# Mutating a nanobody against a Lactobacillus delbrueckii PAS domain-containing protein

The target is a PAS domain-containing protein from Lactobacillus delbrueckii: MKKRSKQAELAKIAQSEAPIALYQSKSKQIKAIAVSKGLCELYGLPAAELKQLLEQDLFAGLHLDDQPGVQADLTSFTNRDSSGYQSIYRIKLPGQEDYVLFQAQGKFLEDTDCFLVWYTEIVDQPPAGPDHG

The starting nanobody, numbered sequentially along its chain, is: QVQLVESGGGLVQAGGSLRLSCAASGSDISEYIIGWYRQAPGKQRELVAAININGVPGYADSVKGRFTISRDNAKNTVYLQMNSLKPGDTAVYYCNLVGPGQLPTDGYWGQGTQVTVSS

This is the structural model for those sequences.
């Protein structure tokens, strides 16, 4: 794979308004390679800080009771025992006192050791439609 | 070559307290996330407390308010203060060090220390 096309892909991820991150799974280590603008906004952190946080602690802010399930899901996915990654968990974002509910979904990029994860905050009430009344 | 040795386990009556220690050698714990796990007979190992490199702790709901994790990087040691112990806390307790990008099960583990809480 050409070095230039890899840089273009990373730039596309970094510019995304969707809350996504790119990881590399190698030698029983997961490294955060890129984080999107949308994910930075969700965490309230600049990209360099968010990337460092995720590199230091894959489960930063996760409710401790949810970590074993998320770990099991990630282990199954990175061992290629499942075709996709999905977890739902409580997370306390930086500077927040309360947990919020996240869903994470992920897939490996074809023919690579890299995978993309998409994050969604789950809220109790449905979003307001354009015209309900 | 990281080695972890847990100590401080024992037999205690319900309502009592114990302080577990996890002494590390072969590496500086300041760069590791540290967890305490427990395993009761016939059950899967469960995470009860963790502390990150900045000293921010997290607790399972079943122990929150009763257990306190702390780290002393100068002594290369992690502690679990267990108060208001219940028979359901009976288990072998393990400490775990997790390096950057590691999943916790792939980190370093101690041999465990038995905690038995009698009613």

All structures and changes in binding described here are computed predictions, not measurements.

## Trial 1: p.Leu103Thr

Leu103, in the nanobody's CDR3 loop, rests against target Ile30, Leu74 and Thr75. Should p.Leu103Thr be made, recognition of the target is predicted to deteriorate sharply. No reliable bound structure emerges, and leucine stays. Threonine is probably too short and polar to cover this largely hydrophobic patch.

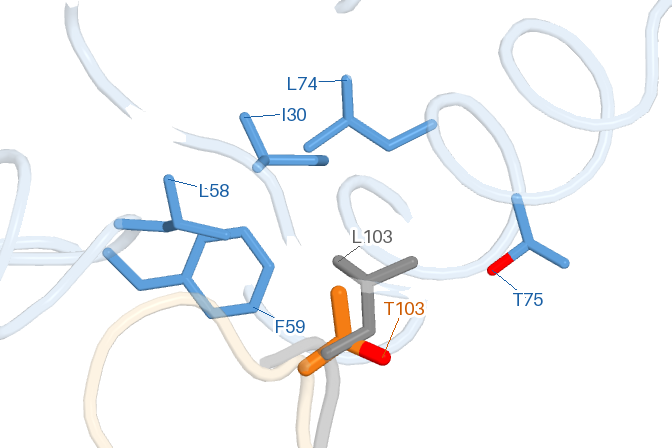
Mutation p.Leu103Thr is overlaid on the parent pose, with the old side chain gray, the new one orange, and target Ile30, Leu58, Phe59, Leu74 and Thr75 blue. Only one of the repeated predictions is pictured each time, with dashes for its possible hydrogen bonds; some don't hold up in repeat predictions, and the text doesn't count them.

## Trial 2: p.Gly101Tyr

The backbone of CDR3 Gly101 hydrogen-bonds to the backbones of target Ile30 and Glu55. With p.Gly101Tyr, the modelled complex seems far more loosely bound. The variant cannot be placed with confidence and is dropped. Such a close approach between backbones likely leaves no room for an aromatic ring.

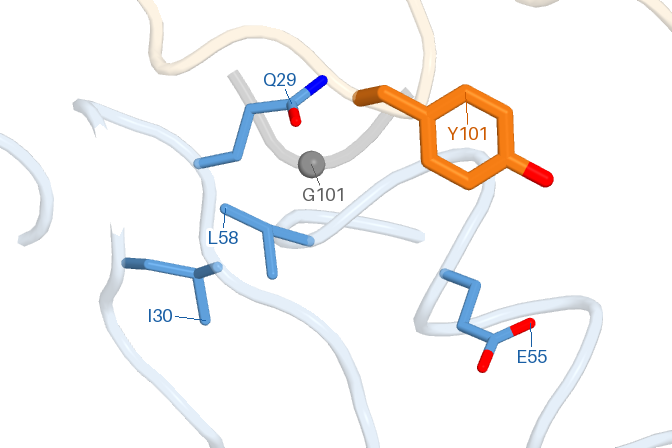
Mutation p.Gly101Tyr is overlaid on the parent pose beside target Gln29, Ile30, Glu55 and Leu58.

## Trial 3: p.Tyr59Ser

Tyr59, in CDR2, only grazes target His63 and Leu64. The predicted interface after p.Tyr59Ser is plausibly less stable, so tyrosine remains. The variant's binding mode is uncertain, and such light contacts do not readily explain the loss.

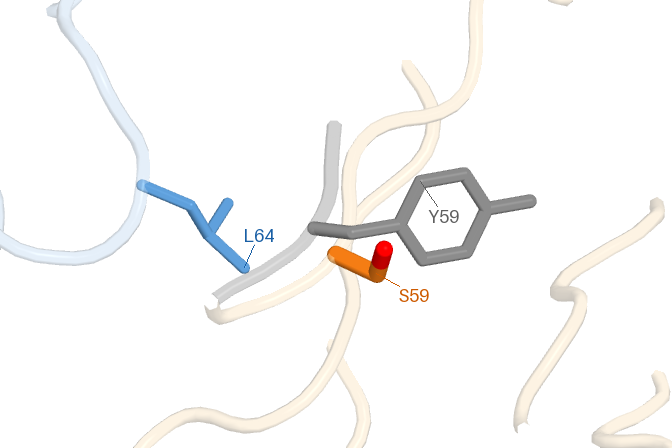
Mutation p.Tyr59Ser is shown beside target Leu64.

## Trial 4: p.Gly101Ser

This mutation adds a small polar side chain to nanobody Gly101, the backbone partner of target Ile30 and Glu55. Should p.Gly101Ser be made, recognition is expected to deteriorate greatly. No convincing complex is found, and glycine stays. Even a small side chain may crowd this site, or the loop may need backbone angles that only glycine adopts easily.

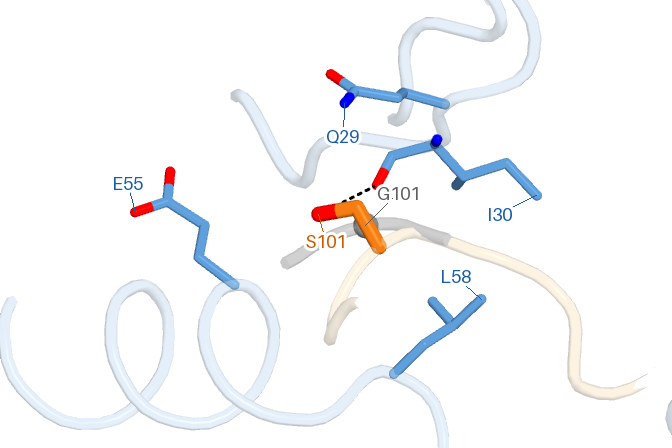
Mutation p.Gly101Ser is shown with target Gln29, Ile30, Glu55 and Leu58.

## Trial 5: p.Thr105Leu

Thr105, in CDR3, makes only slight contact with target Gln71. With p.Thr105Leu, the computed complex seems about as tightly bound, and the parent sequence is unchanged. Leu105 lies against Gln71 and forms a backbone hydrogen bond with it. However, nanobody Leu103 loses its packing against target Thr75, as does nanobody Pro104 against Gln71, so the gains and losses may cancel.

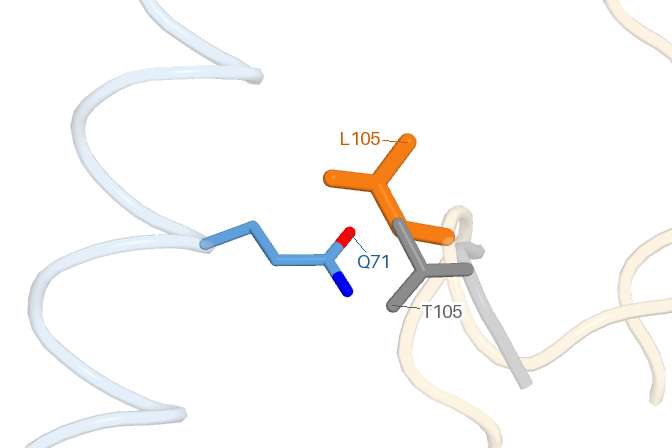
Mutation p.Thr105Leu is shown next to target Gln71.

## Trial 6: p.Gly58Tyr

Gly58, in CDR2, brushes target Leu64. The modelled interface after p.Gly58Tyr is plausibly much less stable, and the mutation is discarded. Without a dependable pose, we can only infer that the ring crowds the target or disturbs the shape of CDR2.

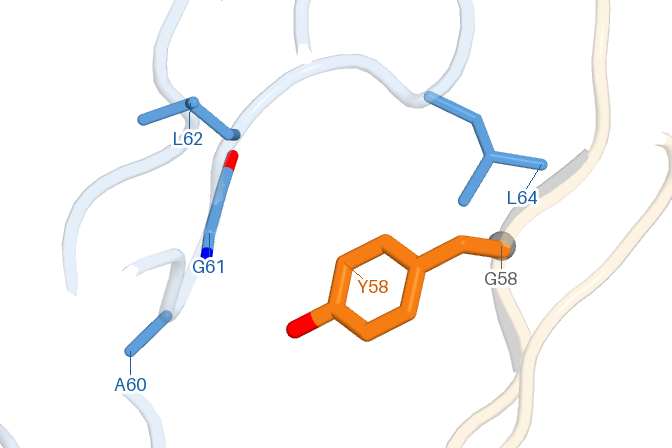
Mutation p.Gly58Tyr is superimposed on the parent pose near target Ala60, Gly61, Leu62 and Leu64.

## Trial 7: p.Ile33Trp

Ile33, in CDR1, sits against target Asp57. Should p.Ile33Trp be made, predicted recognition will deteriorate severely. The variant has no well-defined placement, and isoleucine is retained. A bulky indole probably cannot fit where the smaller side chain already meets the target.

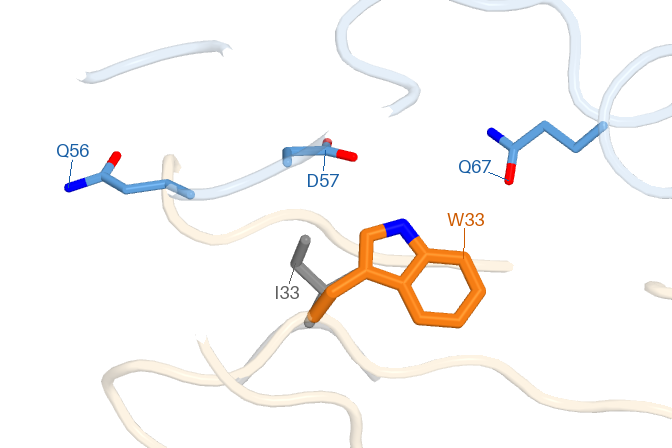
Mutation p.Ile33Trp is overlaid on the parent pose with target Gln56, Asp57 and Gln67.

## Trial 8: p.Gly101Met

Here flexible methionine replaces the CDR3 glycine that bonds to target Ile30 and Glu55. With p.Gly101Met, the predicted complex seems much more loosely bound. Its geometry is unresolved, and the parent sequence stands. Aromatic, small polar and flexible nonpolar replacements all fare badly, suggesting that the absence of a side chain is what matters.

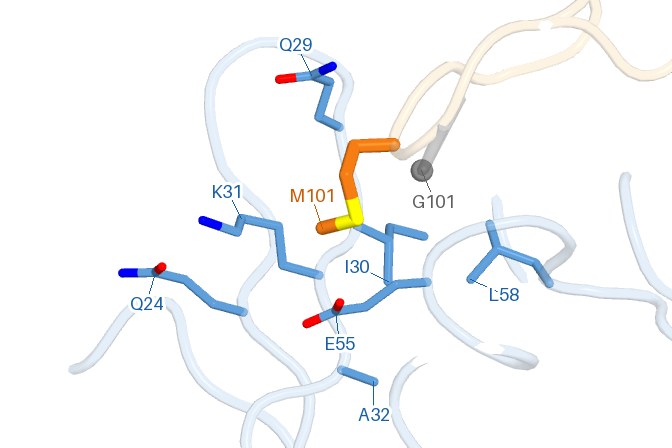
Mutation p.Gly101Met is overlaid on the parent pose among target residues including Gln29, Ile30, Glu55 and Leu58.

## Trial 9: p.Asp106Glu

Asp106, in CDR3, lies against target Lys28. The computed interface after p.Asp106Glu is plausibly far less stable, and the mutation is set aside. No trustworthy pose is available to explain why. Glutamate keeps the negative charge and adds just one methylene group, so an opposite charge near the lysine appears insufficient by itself.

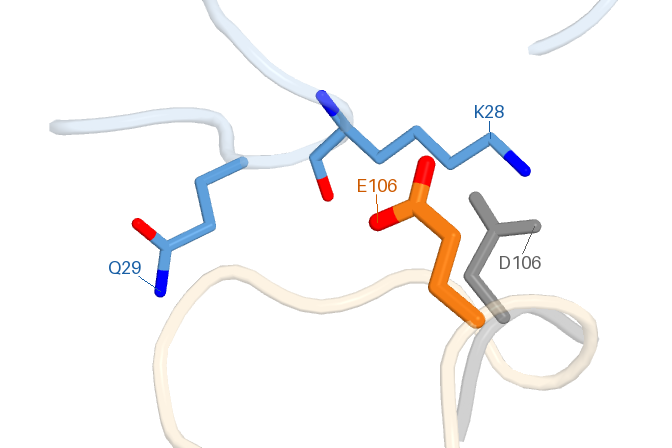
Mutation p.Asp106Glu is superimposed on the parent pose beside target Lys28 and Gln29.

## Trial 10: p.Asp106Phe

This mutation exchanges the same nanobody aspartate, next to target Lys28, for an uncharged aromatic residue. Should p.Asp106Phe be made, recognition is predicted to improve, and this variant becomes the parent sequence.

Phe106 still rests on Lys28, while nanobody Leu103 gains contact with target Leu58. The ring may suit the hydrocarbon stem of the lysine, or it may shift how the loop sits. Neither idea explains why glutamate fares so much worse than aspartate.

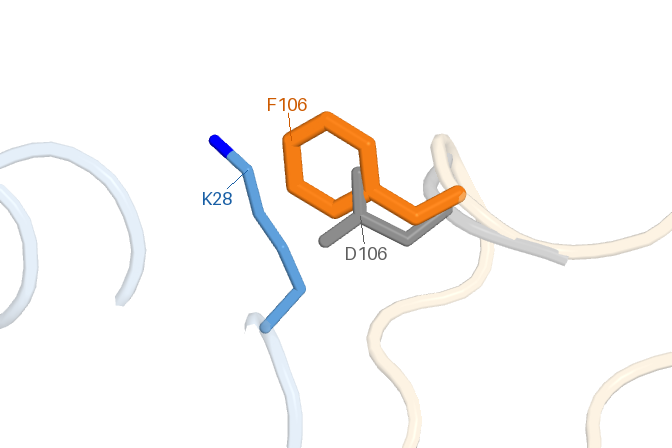
Mutation p.Asp106Phe is shown beside target Lys28.

## Trial 11: p.Pro104Asp

CDR3 Pro104 nestles against target Phe59 and Gln71. With p.Pro104Asp, the modelled complex seems far more loosely bound. No credible arrangement is found, and the mutation is dropped. A carboxylate beside the Phe59 ring would likely shed water without gaining a compensating charged partner.

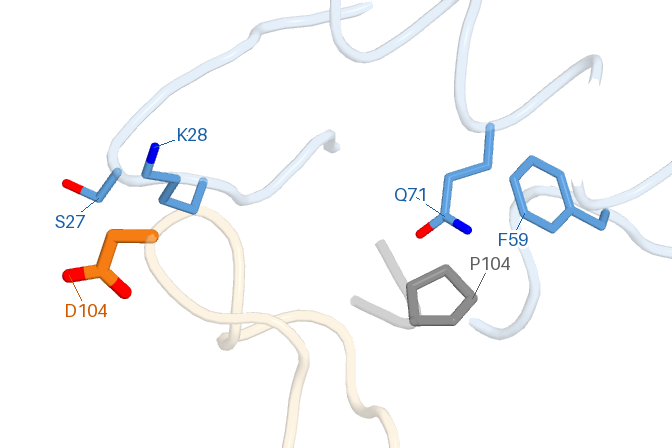
Mutation p.Pro104Asp is overlaid on the parent pose with target Ser27, Lys28, Phe59 and Gln71.

## Trial 12: p.Pro104Ala

Alanine now replaces the nanobody proline that touches target Phe59 and Gln71. The predicted interface after p.Pro104Ala is plausibly more stable, and the mutation joins Phe106 in the parent sequence.

Ala104 forms a backbone hydrogen bond with Gln71. Nanobody Leu103 gains packing against target Phe59 but loses it against Leu58 and Gln71, and nanobody Gly101 gives up its bond to target Glu55. Alanine remains small and nonpolar while supplying the backbone NH that proline lacks, which may let the loop settle more favorably.

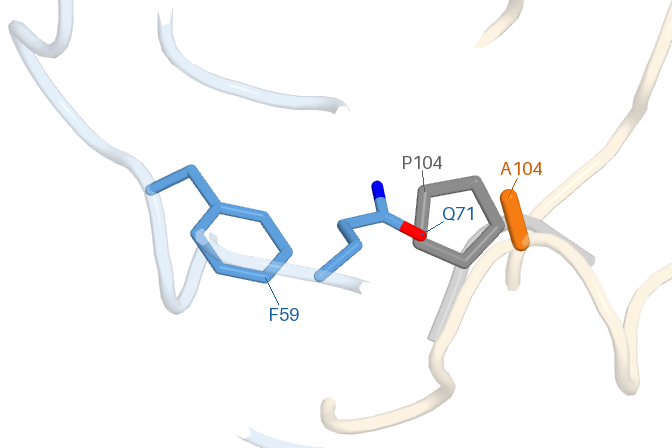
Mutation p.Pro104Ala is shown with target Phe59 and Gln71.

## Trial 13: p.Pro100His

Pro100, in CDR3, makes a backbone hydrogen bond with target Gln29. Should p.Pro100His be made, recognition is expected to deteriorate steeply. The bound structure is uncertain, and proline stays. Its ring may hold the turn leading into nanobody Gly101, or histidine may simply be too large.

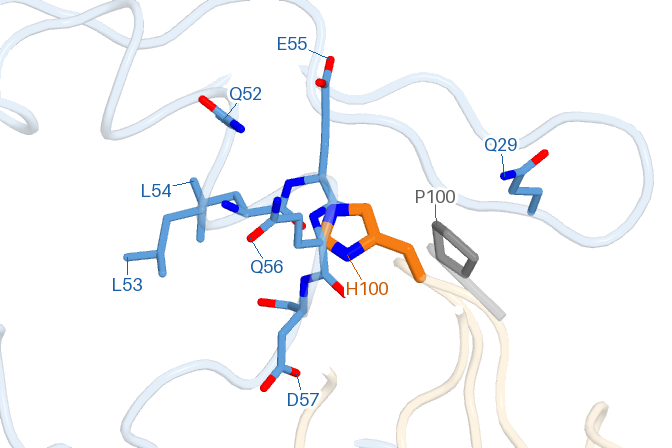
Mutation p.Pro100His is overlaid on the parent pose near target residues including Gln29, Glu55, Gln56 and Asp57.

## Trial 14: p.Phe106Asp

Nanobody Phe106, which leans on target Lys28, reverts to aspartate, this time with Ala104 present. With p.Phe106Asp, the computed complex seems about as tightly bound, so the parent sequence keeps phenylalanine. Aspartate also contacts Lys28. The earlier advantage of phenylalanine may therefore depend on the rest of the loop.

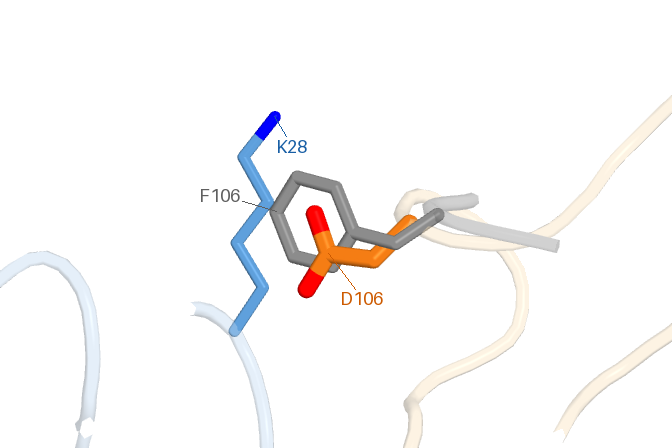
Mutation p.Phe106Asp is shown next to target Lys28.

## Trial 15: p.Gly99Leu

Gly99, in CDR3, has no persistent contact with the target. The modelled interface after p.Gly99Leu is plausibly far more stable, and the mutation enters the parent sequence.

Leu99 lies against target Gln29. Elsewhere, nanobody Asn52 gains a hydrogen bond to target Asp57, while nanobody Pro100 and Leu103 gain packing against target Gln56 and Gln71, respectively. Leucine probably fills unused space and restrains the loop, helping other residues meet the target.

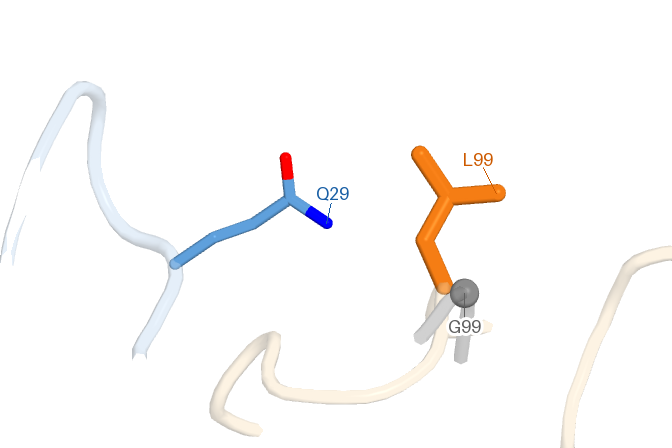
Mutation p.Gly99Leu is shown beside target Gln29.

## Trial 16: p.Ala104Leu

CDR3 Ala104 has a backbone hydrogen bond with target Gln71. Should p.Ala104Leu be made, predicted recognition will deteriorate greatly. No reliable pose results, and alanine is kept. Since proline and alanine are accommodated while aspartate and leucine are not, the site seems to require a compact residue, and being nonpolar is not enough.

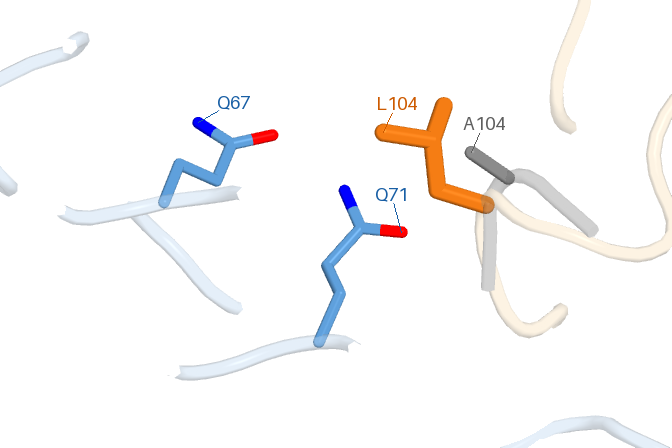
Mutation p.Ala104Leu is superimposed on the parent pose with target Gln67 and Gln71.

## The design with p.Gly99Leu/p.Pro104Ala/p.Asp106Phe

The best design overall, predicted to bind far better than the starting nanobody, is: QVQLVESGGGLVQAGGSLRLSCAASGSDISEYIIGWYRQAPGKQRELVAAININGVPGYADSVKGRFTISRDNAKNTVYLQMNSLKPGDTAVYYCNLVLPGQLATFGYWGQGTQVTVSS

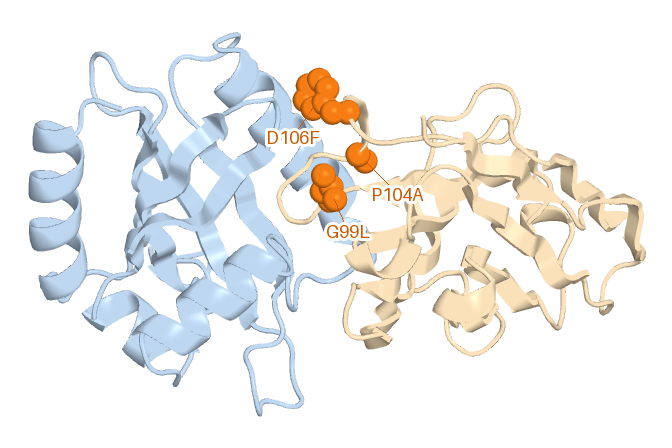
The whole final complex shows the target in pale blue and the nanobody in pale orange, with the side chains of Leu99, Ala104 and Phe106 as orange spheres.

## What this target wants from a binder

The predictions favor a closely fitted CDR3. Nanobody Leu103 supplies a hydrophobic anchor against target Ile30, Phe59, Gln71, Leu74 and Thr75. Before it, the favored residues are leucine at 99 against target Gln29, proline at 100 beside target Gln29 and Gln56, and glycine at 101 for backbone pairing with target Ile30. After it, a compact alanine at 104 allows a backbone bond with target Gln71. Position 105 tolerates threonine or leucine, and position 106 can meet target Lys28 with phenylalanine or aspartate.

Other modelled contacts support this loop. Nanobody Ile33 and Asn52 meet target Asp57, and nanobody Ile53 and Asn54 meet target Gln56. Framework Leu47 covers target Leu64, Gln67 and Pro68, while framework Asp61 hydrogen-bonds to target His63 and, through a backbone bond, to the like-charged Asp65. Of these nanobody positions, only 33 is varied here.

The predictions disfavor any of the tested side chains at nanobody position 101, large rings at 33, 58 or 100, aspartate or leucine at 104, glutamate at 106, and small polar replacements for Leu103 or Tyr59. They reward added bulk most at position 99, where there appears to be room for it.